The target was an antibiotic biosynthesis monooxygenase from Spirosomataceae.

Target sequence: MITLIATITAKKDAVEAVKAALLNLVKHTIEEPGNIQYVLHQEIENPNIFRFYEQFKDQAAFEYHGQQPYIKAMASNAHLMEKPTVLTFLDLV

Starting nanobody (VHH), numbered sequentially along the chain: QVQLQESGGGLVQAGGSLRLSCTASGRTLGISAMGWFRQAPGKEREFVATVWLSDGDTDYADSVKGRFTISRDNAKNTVYLQMNSLKPEDTAVYYCAAAGFYSGFGDDLYDYWGQGTQVTVSS

Predicted starting complex, target first:
Amino acid sequence: MITLIATITAKKDAVEAVKAALLNLVKHTIEEPGNIQYVLHQEIENPNIFRFYEQFKDQAAFEYHGQQPYIKAMASNAHLMEKPTVLTFLDLV
Amino acid sequence: QVQLQESGGGLVQAGGSLRLSCTASGRTLGISAMGWFRQAPGKEREFVATVWLSDGDTDYADSVKGRFTISRDNAKNTVYLQMNSLKPEDTAVYYCAAAGFYSGFGDDLYDYWGQGTQVTVSS
């Protein structure tokens, strides 16, 4: 099982556009056969910061997610981002 | 963490060719693209080429189109930059870079960088 937090930091003038794009990712990703969880959060104090809690069945399911057209399409939003996306992989303790 | 290791740099005469390699090691899960940037003395770092690891789609700086080719070997976690018809203005330190999922190409927002390899093109 693959578990991670993805942190996406929008430019402050692009928060609503980024939120809409990320909600579109939620819509498509939850239909993937290997997706277990895909939950989007927005920071309360820093609303330009979004965090995904993500779980996938295995490495193949996570790689499948990364190959989808809606993931590749996120590249067109690079100009809206303040920082590169950070992926933090987790183990259950 | 991902470590990127470049190789293949060196000295070559104008009109010659070099092939750079970059191998990713460590936690490579979630890397979606790899590419090359270069920095000449006294200049800002500039984009050279990138490749999507899932489908092999590529992009190039205008200054290198038709002369440079980026390719991948996913089994080896390696990308290559074939540099043909080299010019003195191609002289630079070449850096390998990698981006994770959800990152884009267009703003040079890359998570991981190599140490660089020197390419020197003599006239």

All structures and binding outcomes described here were computed predictions, and none was measured.

The first candidate changed aspartate 111 to asparagine in the binder's third complementarity-determining region (CDR3). The starting design could not be placed reliably on the target, so no contacts could be assigned to Asp111. For this variant, the predicted strength of binding grew, and it became the current lead. The binder now adopted a defined pose, with Asn111 hydrogen-bonded to the backbone of target Thr85. An amide can donate a hydrogen bond where a carboxylate cannot, and it is less costly to bury, which may explain the gain.

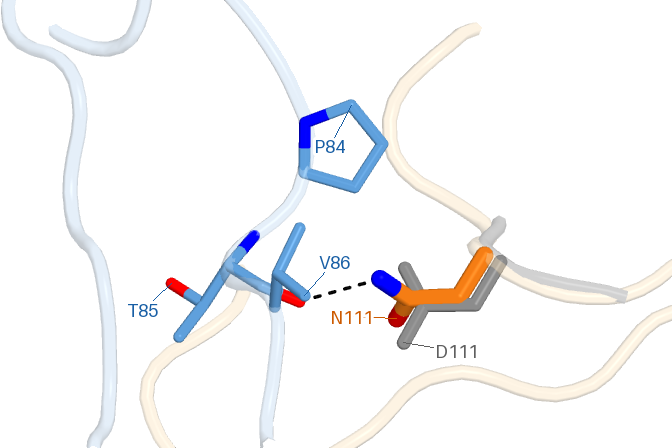
Aspartate 111 to asparagine, with the old side chain in gray, the new one in orange, and target Pro84, Thr85 and Val86 in blue. Throughout, dashed lines are the polar contacts of just the one model drawn; a bond that most other predictions lack is treated as absent in the text.

In CDR2, the mutation of aspartate 57 to asparagine altered a residue that formed a salt bridge with target Lys72. Relative to the current lead, this candidate was predicted to bind far worse, and it was set aside. No dependable arrangement of the complex emerged. Because asparagine has nearly the shape of aspartate, the negative charge facing the lysine was probably what mattered.

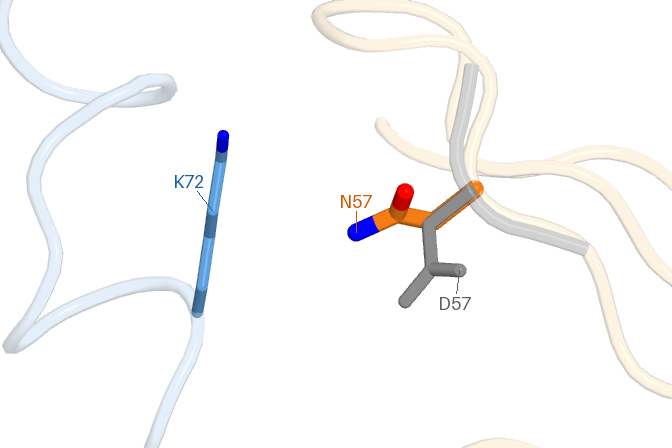
Aspartate 57 to asparagine, shown with target Lys72.

The next mutation, glycine 106 to valine, fell at a CDR3 position that only grazed target Ala78. After this change, the binder showed approximate parity in computed affinity with the current lead, and the glycine was retained. Val106 made no consistent contact with the target, suggesting that the added side chain was accommodated but had nothing to engage.

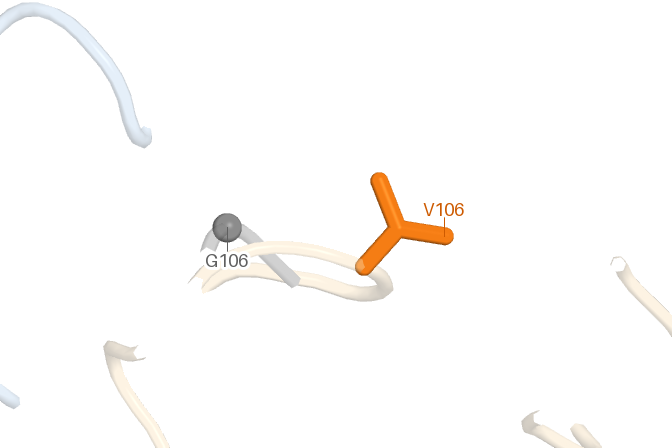
Glycine 106 to valine, with the earlier binder superimposed on the new pose and no target residue near enough to be drawn.

In CDR1, glycine 30 was changed to serine. The glycine had made slight contact with target Phe62 and Leu87. In this variant, the modelled interaction with the target was greatly weakened, and the mutation was dropped. The binder no longer settled into a clear pose. There may have been too little room for a side chain, or the loop may have needed a backbone conformation that glycine adopts most easily.

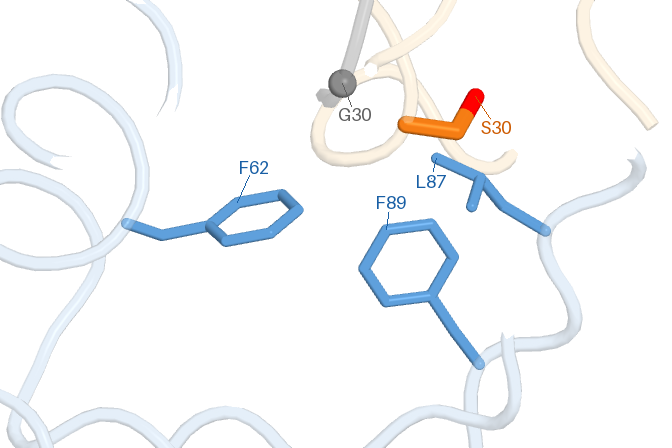
Glycine 30 to serine, beside target Phe62, Leu87 and Phe89.

Another candidate changed phenylalanine 101 to tyrosine in CDR3, where the ring lay against target Phe62, His65 and Gly66. The predicted strength of binding shrank sharply, and the current lead stood. The variant could not be positioned with confidence. Tyrosine adds only a hydroxyl, so the site probably could not accept the extra length or polarity at the tip of the ring.

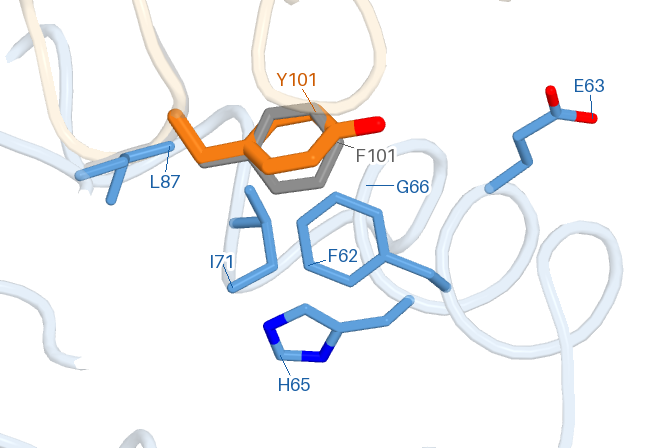
Phenylalanine 101 to tyrosine, among target Phe62, Glu63, His65, Gly66, Ile71 and Leu87.

Further along CDR3, phenylalanine 105, which rested on target Ala75, was mutated to aspartate. Relative to the current lead, the candidate was expected to bind much worse and was not kept. It yielded no trustworthy pose. The likely cause was the exchange of a large nonpolar ring for a small charged group beside an alanine that could not compensate for the charge.

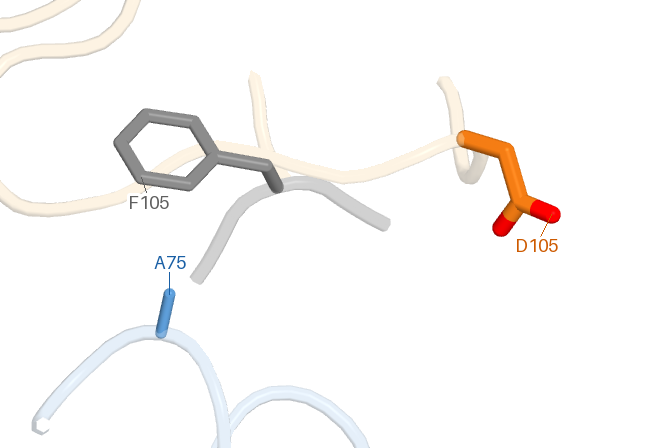
Phenylalanine 105 to aspartate near target Ala75, with the variant superimposed on the earlier design's pose.

The mutation of leucine 109 to isoleucine reshaped a CDR3 side chain that packed against target Ala78, Met81, Lys83 and Pro84. Afterwards, the binder showed a loss in predicted affinity relative to the current lead, so leucine stayed. Ile109 merely brushed Ala78 and Pro84. The two residues are equal in size, and moving the branch closer to the backbone apparently spoiled the fit to this surface.

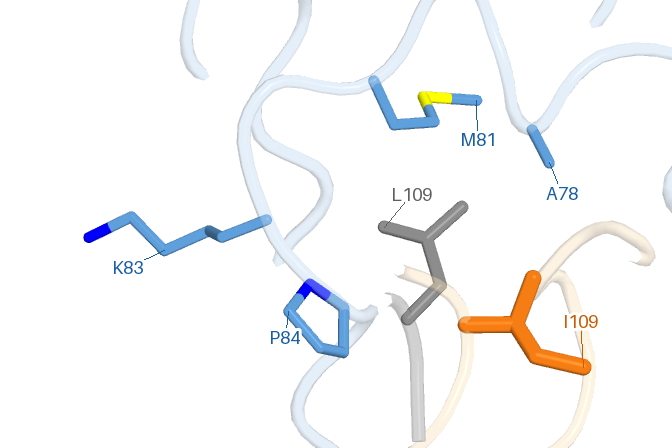
Leucine 109 to isoleucine, with target Ala78, Met81, Lys83 and Pro84.

Binder phenylalanine 101, in contact with target Phe62, His65 and Gly66, was then changed to leucine. In this variant, the computed interaction with the target was strengthened, and the mutation joined Asn111 in the current lead. Leu101 packed against Phe62 and Gly66 but not His65, and the neighbouring binder residue Tyr102 also lost its packing against that histidine. The contacts alone therefore did not explain the gain. Taken with the tyrosine result, it suggested that a compact nonpolar side chain fitted this target helix more comfortably than an aromatic ring.

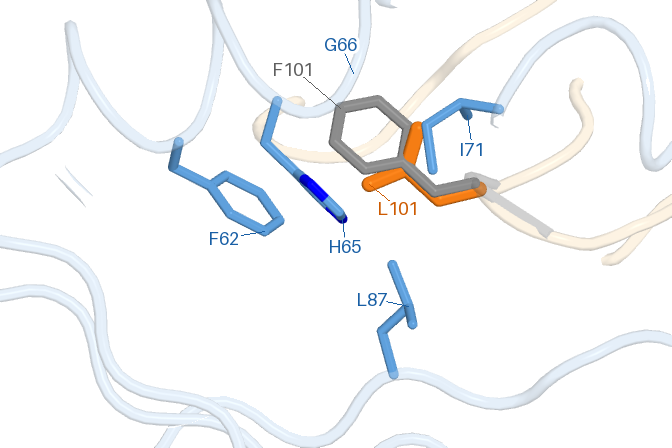
Phenylalanine 101 to leucine, among target Phe62, His65, Gly66, Ile71 and Leu87.

The following candidate changed glycine 104 to serine, at a point where CDR3 lightly touched target Ala75 and Ala78. For this variant, the expected strength of binding fell steeply, and it was discarded. No well-defined complex was obtained. Even a small side chain may have disturbed the shape of the loop or its close approach to the target helix.

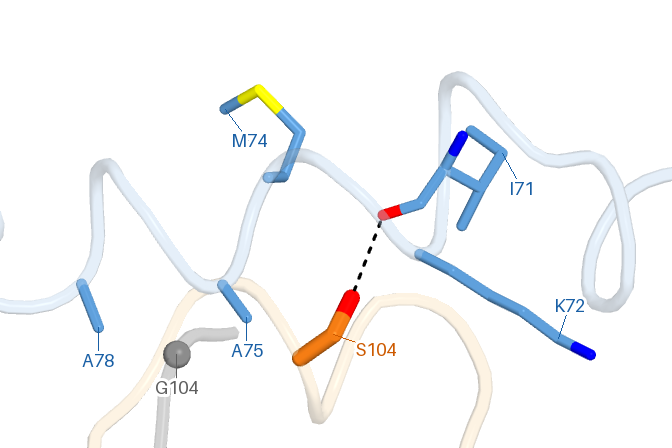
Glycine 104 to serine, near target Ile71, Lys72, Met74, Ala75 and Ala78.

Back in CDR2, aspartate 55, which also formed a salt bridge with target Lys72, was mutated to glycine. Relative to the current lead, this candidate was predicted to bind worse, and the aspartate remained. Gly55 scarcely reached the lysine, although binder Ser54 gained a backbone hydrogen bond to it. That bond apparently did not replace the lost charge pairing. The penalty was milder than at position 57, though the substitutions differed.

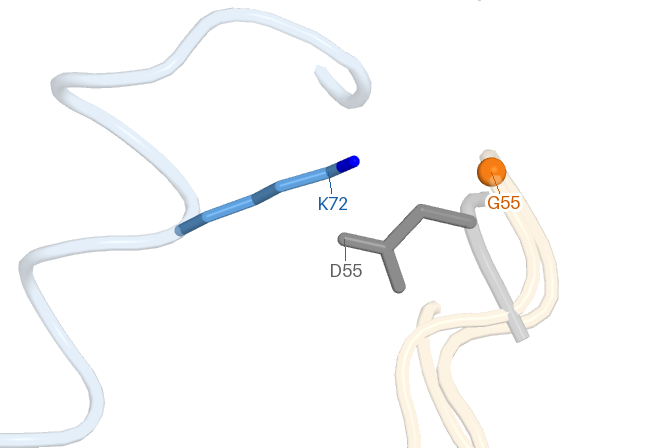
Aspartate 55 to glycine, shown with target Lys72.

Next, tyrosine 102 was changed to asparagine in CDR3. The tyrosine packed among target Ala6, Leu25, Tyr38, Glu54, Ile71, Thr85 and Leu87, and hydrogen-bonded to Tyr38, Glu54 and His65. After the mutation, the binder showed a large loss in modelled affinity, leaving the current lead unchanged. Its placement on the target became uncertain. Asparagine was presumably too short to fill this pocket or to reach the polar groups within it.

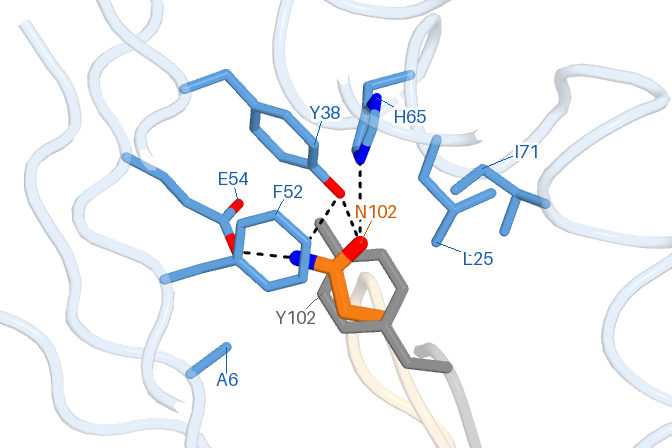
Tyrosine 102 to asparagine, with target Ala6, Leu25, Tyr38, Phe52, Glu54, His65 and Ile71.

The adjacent mutation, serine 103 to isoleucine, replaced a binder residue that hydrogen-bonded to the backbone of target Thr85. In this variant, the predicted interaction was severely weakened, and serine was kept. No reliable pose was found. Isoleucine lacks a hydroxyl and is much bulkier, so a lost hydrogen bond, crowding or both could have been responsible.

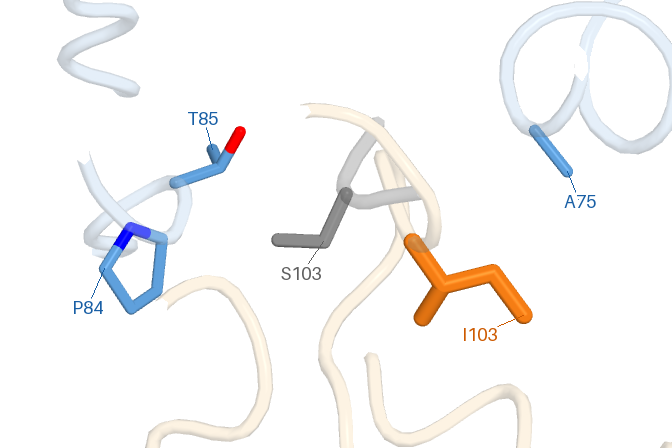
Serine 103 to isoleucine near target Ala75, Pro84 and Thr85, with the variant overlaid on the earlier design's pose.

Glycine 100, a CDR3 residue with no persistent target contact, was then mutated to aspartate. For this variant, the computed strength of binding grew markedly, and Asp100 entered the current lead alongside Leu101 and Asn111. The aspartate packed against target Leu87 and hydrogen-bonded to its backbone. A short hydrogen-bond acceptor seemed well suited to this strand, extending the backbone recognition that binder Ser103 and Asn111 provided at target Thr85.

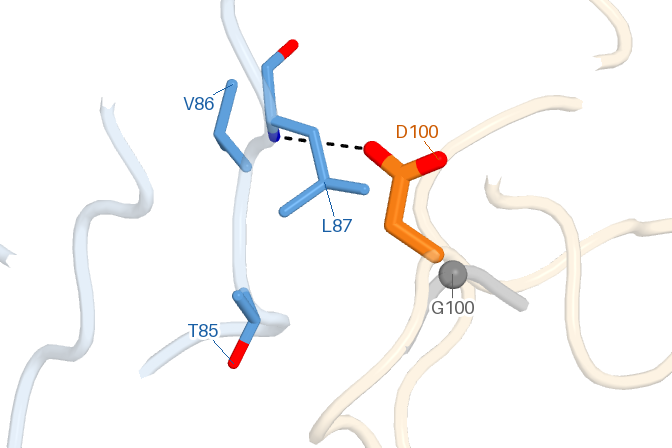
Glycine 100 to aspartate, beside target Thr85, Val86 and Leu87.

On this background, tyrosine 102 was changed to tryptophan. The tyrosine still occupied its pocket, hydrogen-bonded to target Tyr38, Glu54 and His65, and again packed against the histidine. Relative to the current lead, the candidate was predicted to bind far worse and was rejected. Trp102 lay against target Ile8, Leu22, Leu25, Ile71, Met74 and Thr85, and hydrogen-bonded to Thr85 instead of the former partners. Binder Leu101 left target Phe62, Gly66 and Ile71 for Leu87, while binder Leu29 and Ser103 gained packing against target Glu63 and Pro84, respectively. The larger ring appeared to shift the interface, and the new contacts did not seem to repay the loss of the tyrosine's polar network.

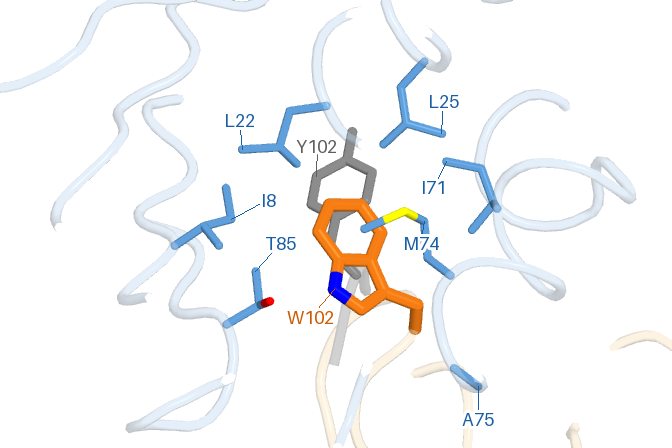
Tyrosine 102 to tryptophan, with target Ile8, Leu22, Leu25, Ile71, Met74, Ala75 and Thr85.

The mutation of tyrosine 102 to asparagine then recurred, now with Asp100 present and the tyrosine making the same pocket contacts as just described. After this change, the binder showed a large loss in expected affinity relative to the current lead, and tyrosine was retained. The complex was again poorly defined, implying that the backbone bond from Asp100 could not substitute for a filled pocket.

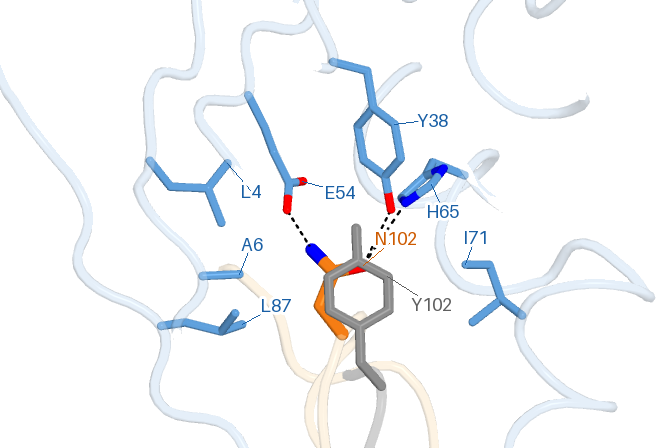
Tyrosine 102 to asparagine, with target Leu4, Ala6, Tyr38, Glu54, His65, Ile71 and Leu87.

Another candidate changed aspartate 100 to tyrosine, replacing the residue that packed against target Leu87 and bonded to its backbone. In this variant, the modelled interaction was much weakened, and the current lead was kept. Tyr100 still touched Leu87 but made no hydrogen bond to it. Binder Leu101 also lost its packing against target Ile71, as did binder Tyr102 against target Tyr38 and Glu54. Since both glycine and tyrosine fared worse than aspartate, the backbone bond probably mattered more than contact alone, and the bulky ring may also have displaced its neighbours.

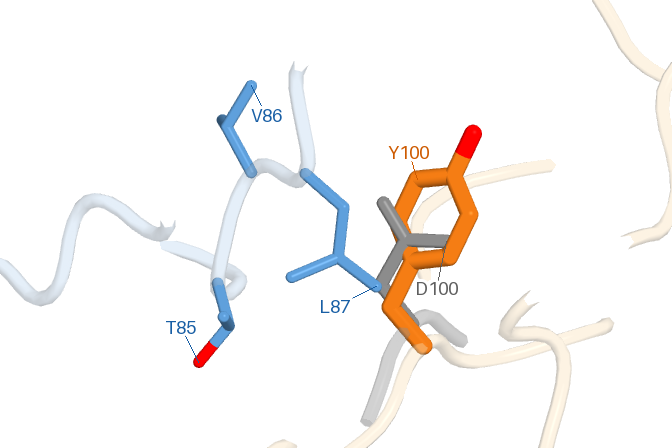
Aspartate 100 to tyrosine, beside target Thr85, Val86 and Leu87.

Binder glycine 104, still in glancing contact with target Ala75 and Ala78, was mutated to leucine. For this variant, the predicted strength of binding shrank greatly, and the mutation was not carried forward. Leu104 packed against Ala75, but binder Asp100 lost its hydrogen bond to the backbone of target Leu87. Together with the serine result, this suggested that a side chain here, whether polar or nonpolar, interfered with the seating of CDR3.

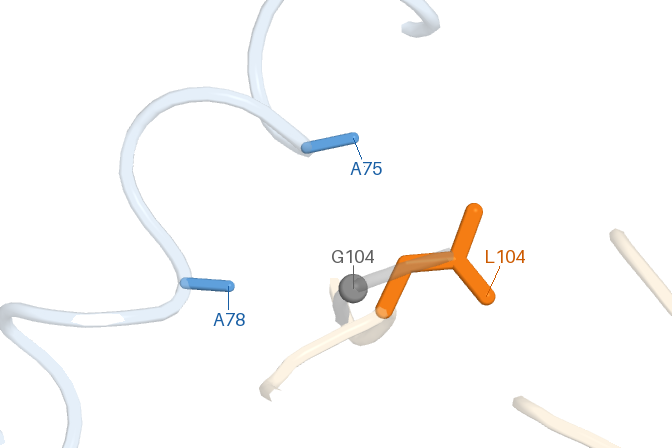
Glycine 104 to leucine, near target Ala75 and Ala78.

The best design overall combined glycine 100 to aspartate, phenylalanine 101 to leucine and aspartate 111 to asparagine. It had a confidently modelled interface and was predicted to bind far better than the starting nanobody.

Final sequence: QVQLQESGGGLVQAGGSLRLSCTASGRTLGISAMGWFRQAPGKEREFVATVWLSDGDTDYADSVKGRFTISRDNAKNTVYLQMNSLKPEDTAVYYCAAADLYSGFGDDLYNYWGQGTQVTVSS

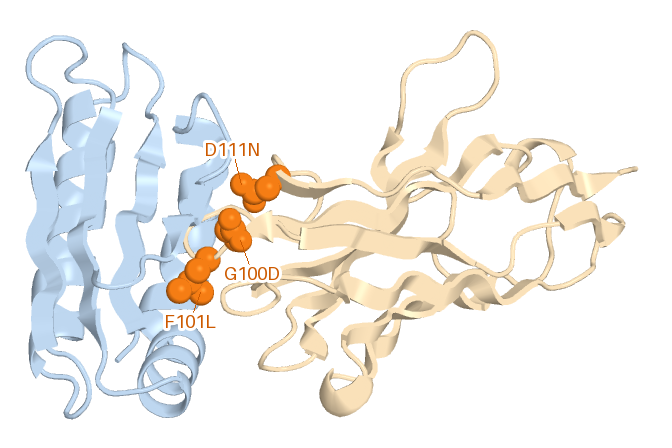
The whole final complex, with the target in pale blue, the binder in pale orange and the side chains that differ from the start as orange spheres.

For this target, the predictions favored a binder anchored by tyrosine at position 102, with its ring in the pocket and hydrogen bonds to target Tyr38, Glu54 and His65. Around it, they favored short polar residues that engaged the target backbone: Asp100 at Leu87, and Ser103 and Asn111 at Thr85. Leucine was the preferred nonpolar residue both at binder position 101, against target Phe62, Gly66 and Ile71, and at 109, against target Lys83 and Pro84. In CDR2, negative charges at 55 and 57 were favored opposite target Lys72. Binder Arg27, Leu29, Trp52, Ser54 and Asp108 also contacted the target, but their preferences were not tested.

The predictions disfavored removing either CDR2 charge, replacing Tyr102 with a smaller or larger residue, and introducing tyrosine at 100 or 101, isoleucine at 103 or 109, or aspartate in place of Phe105. They also favored keeping glycine at 30 and 104, where the side chains tried were costly even though the glycines themselves hardly touched the target.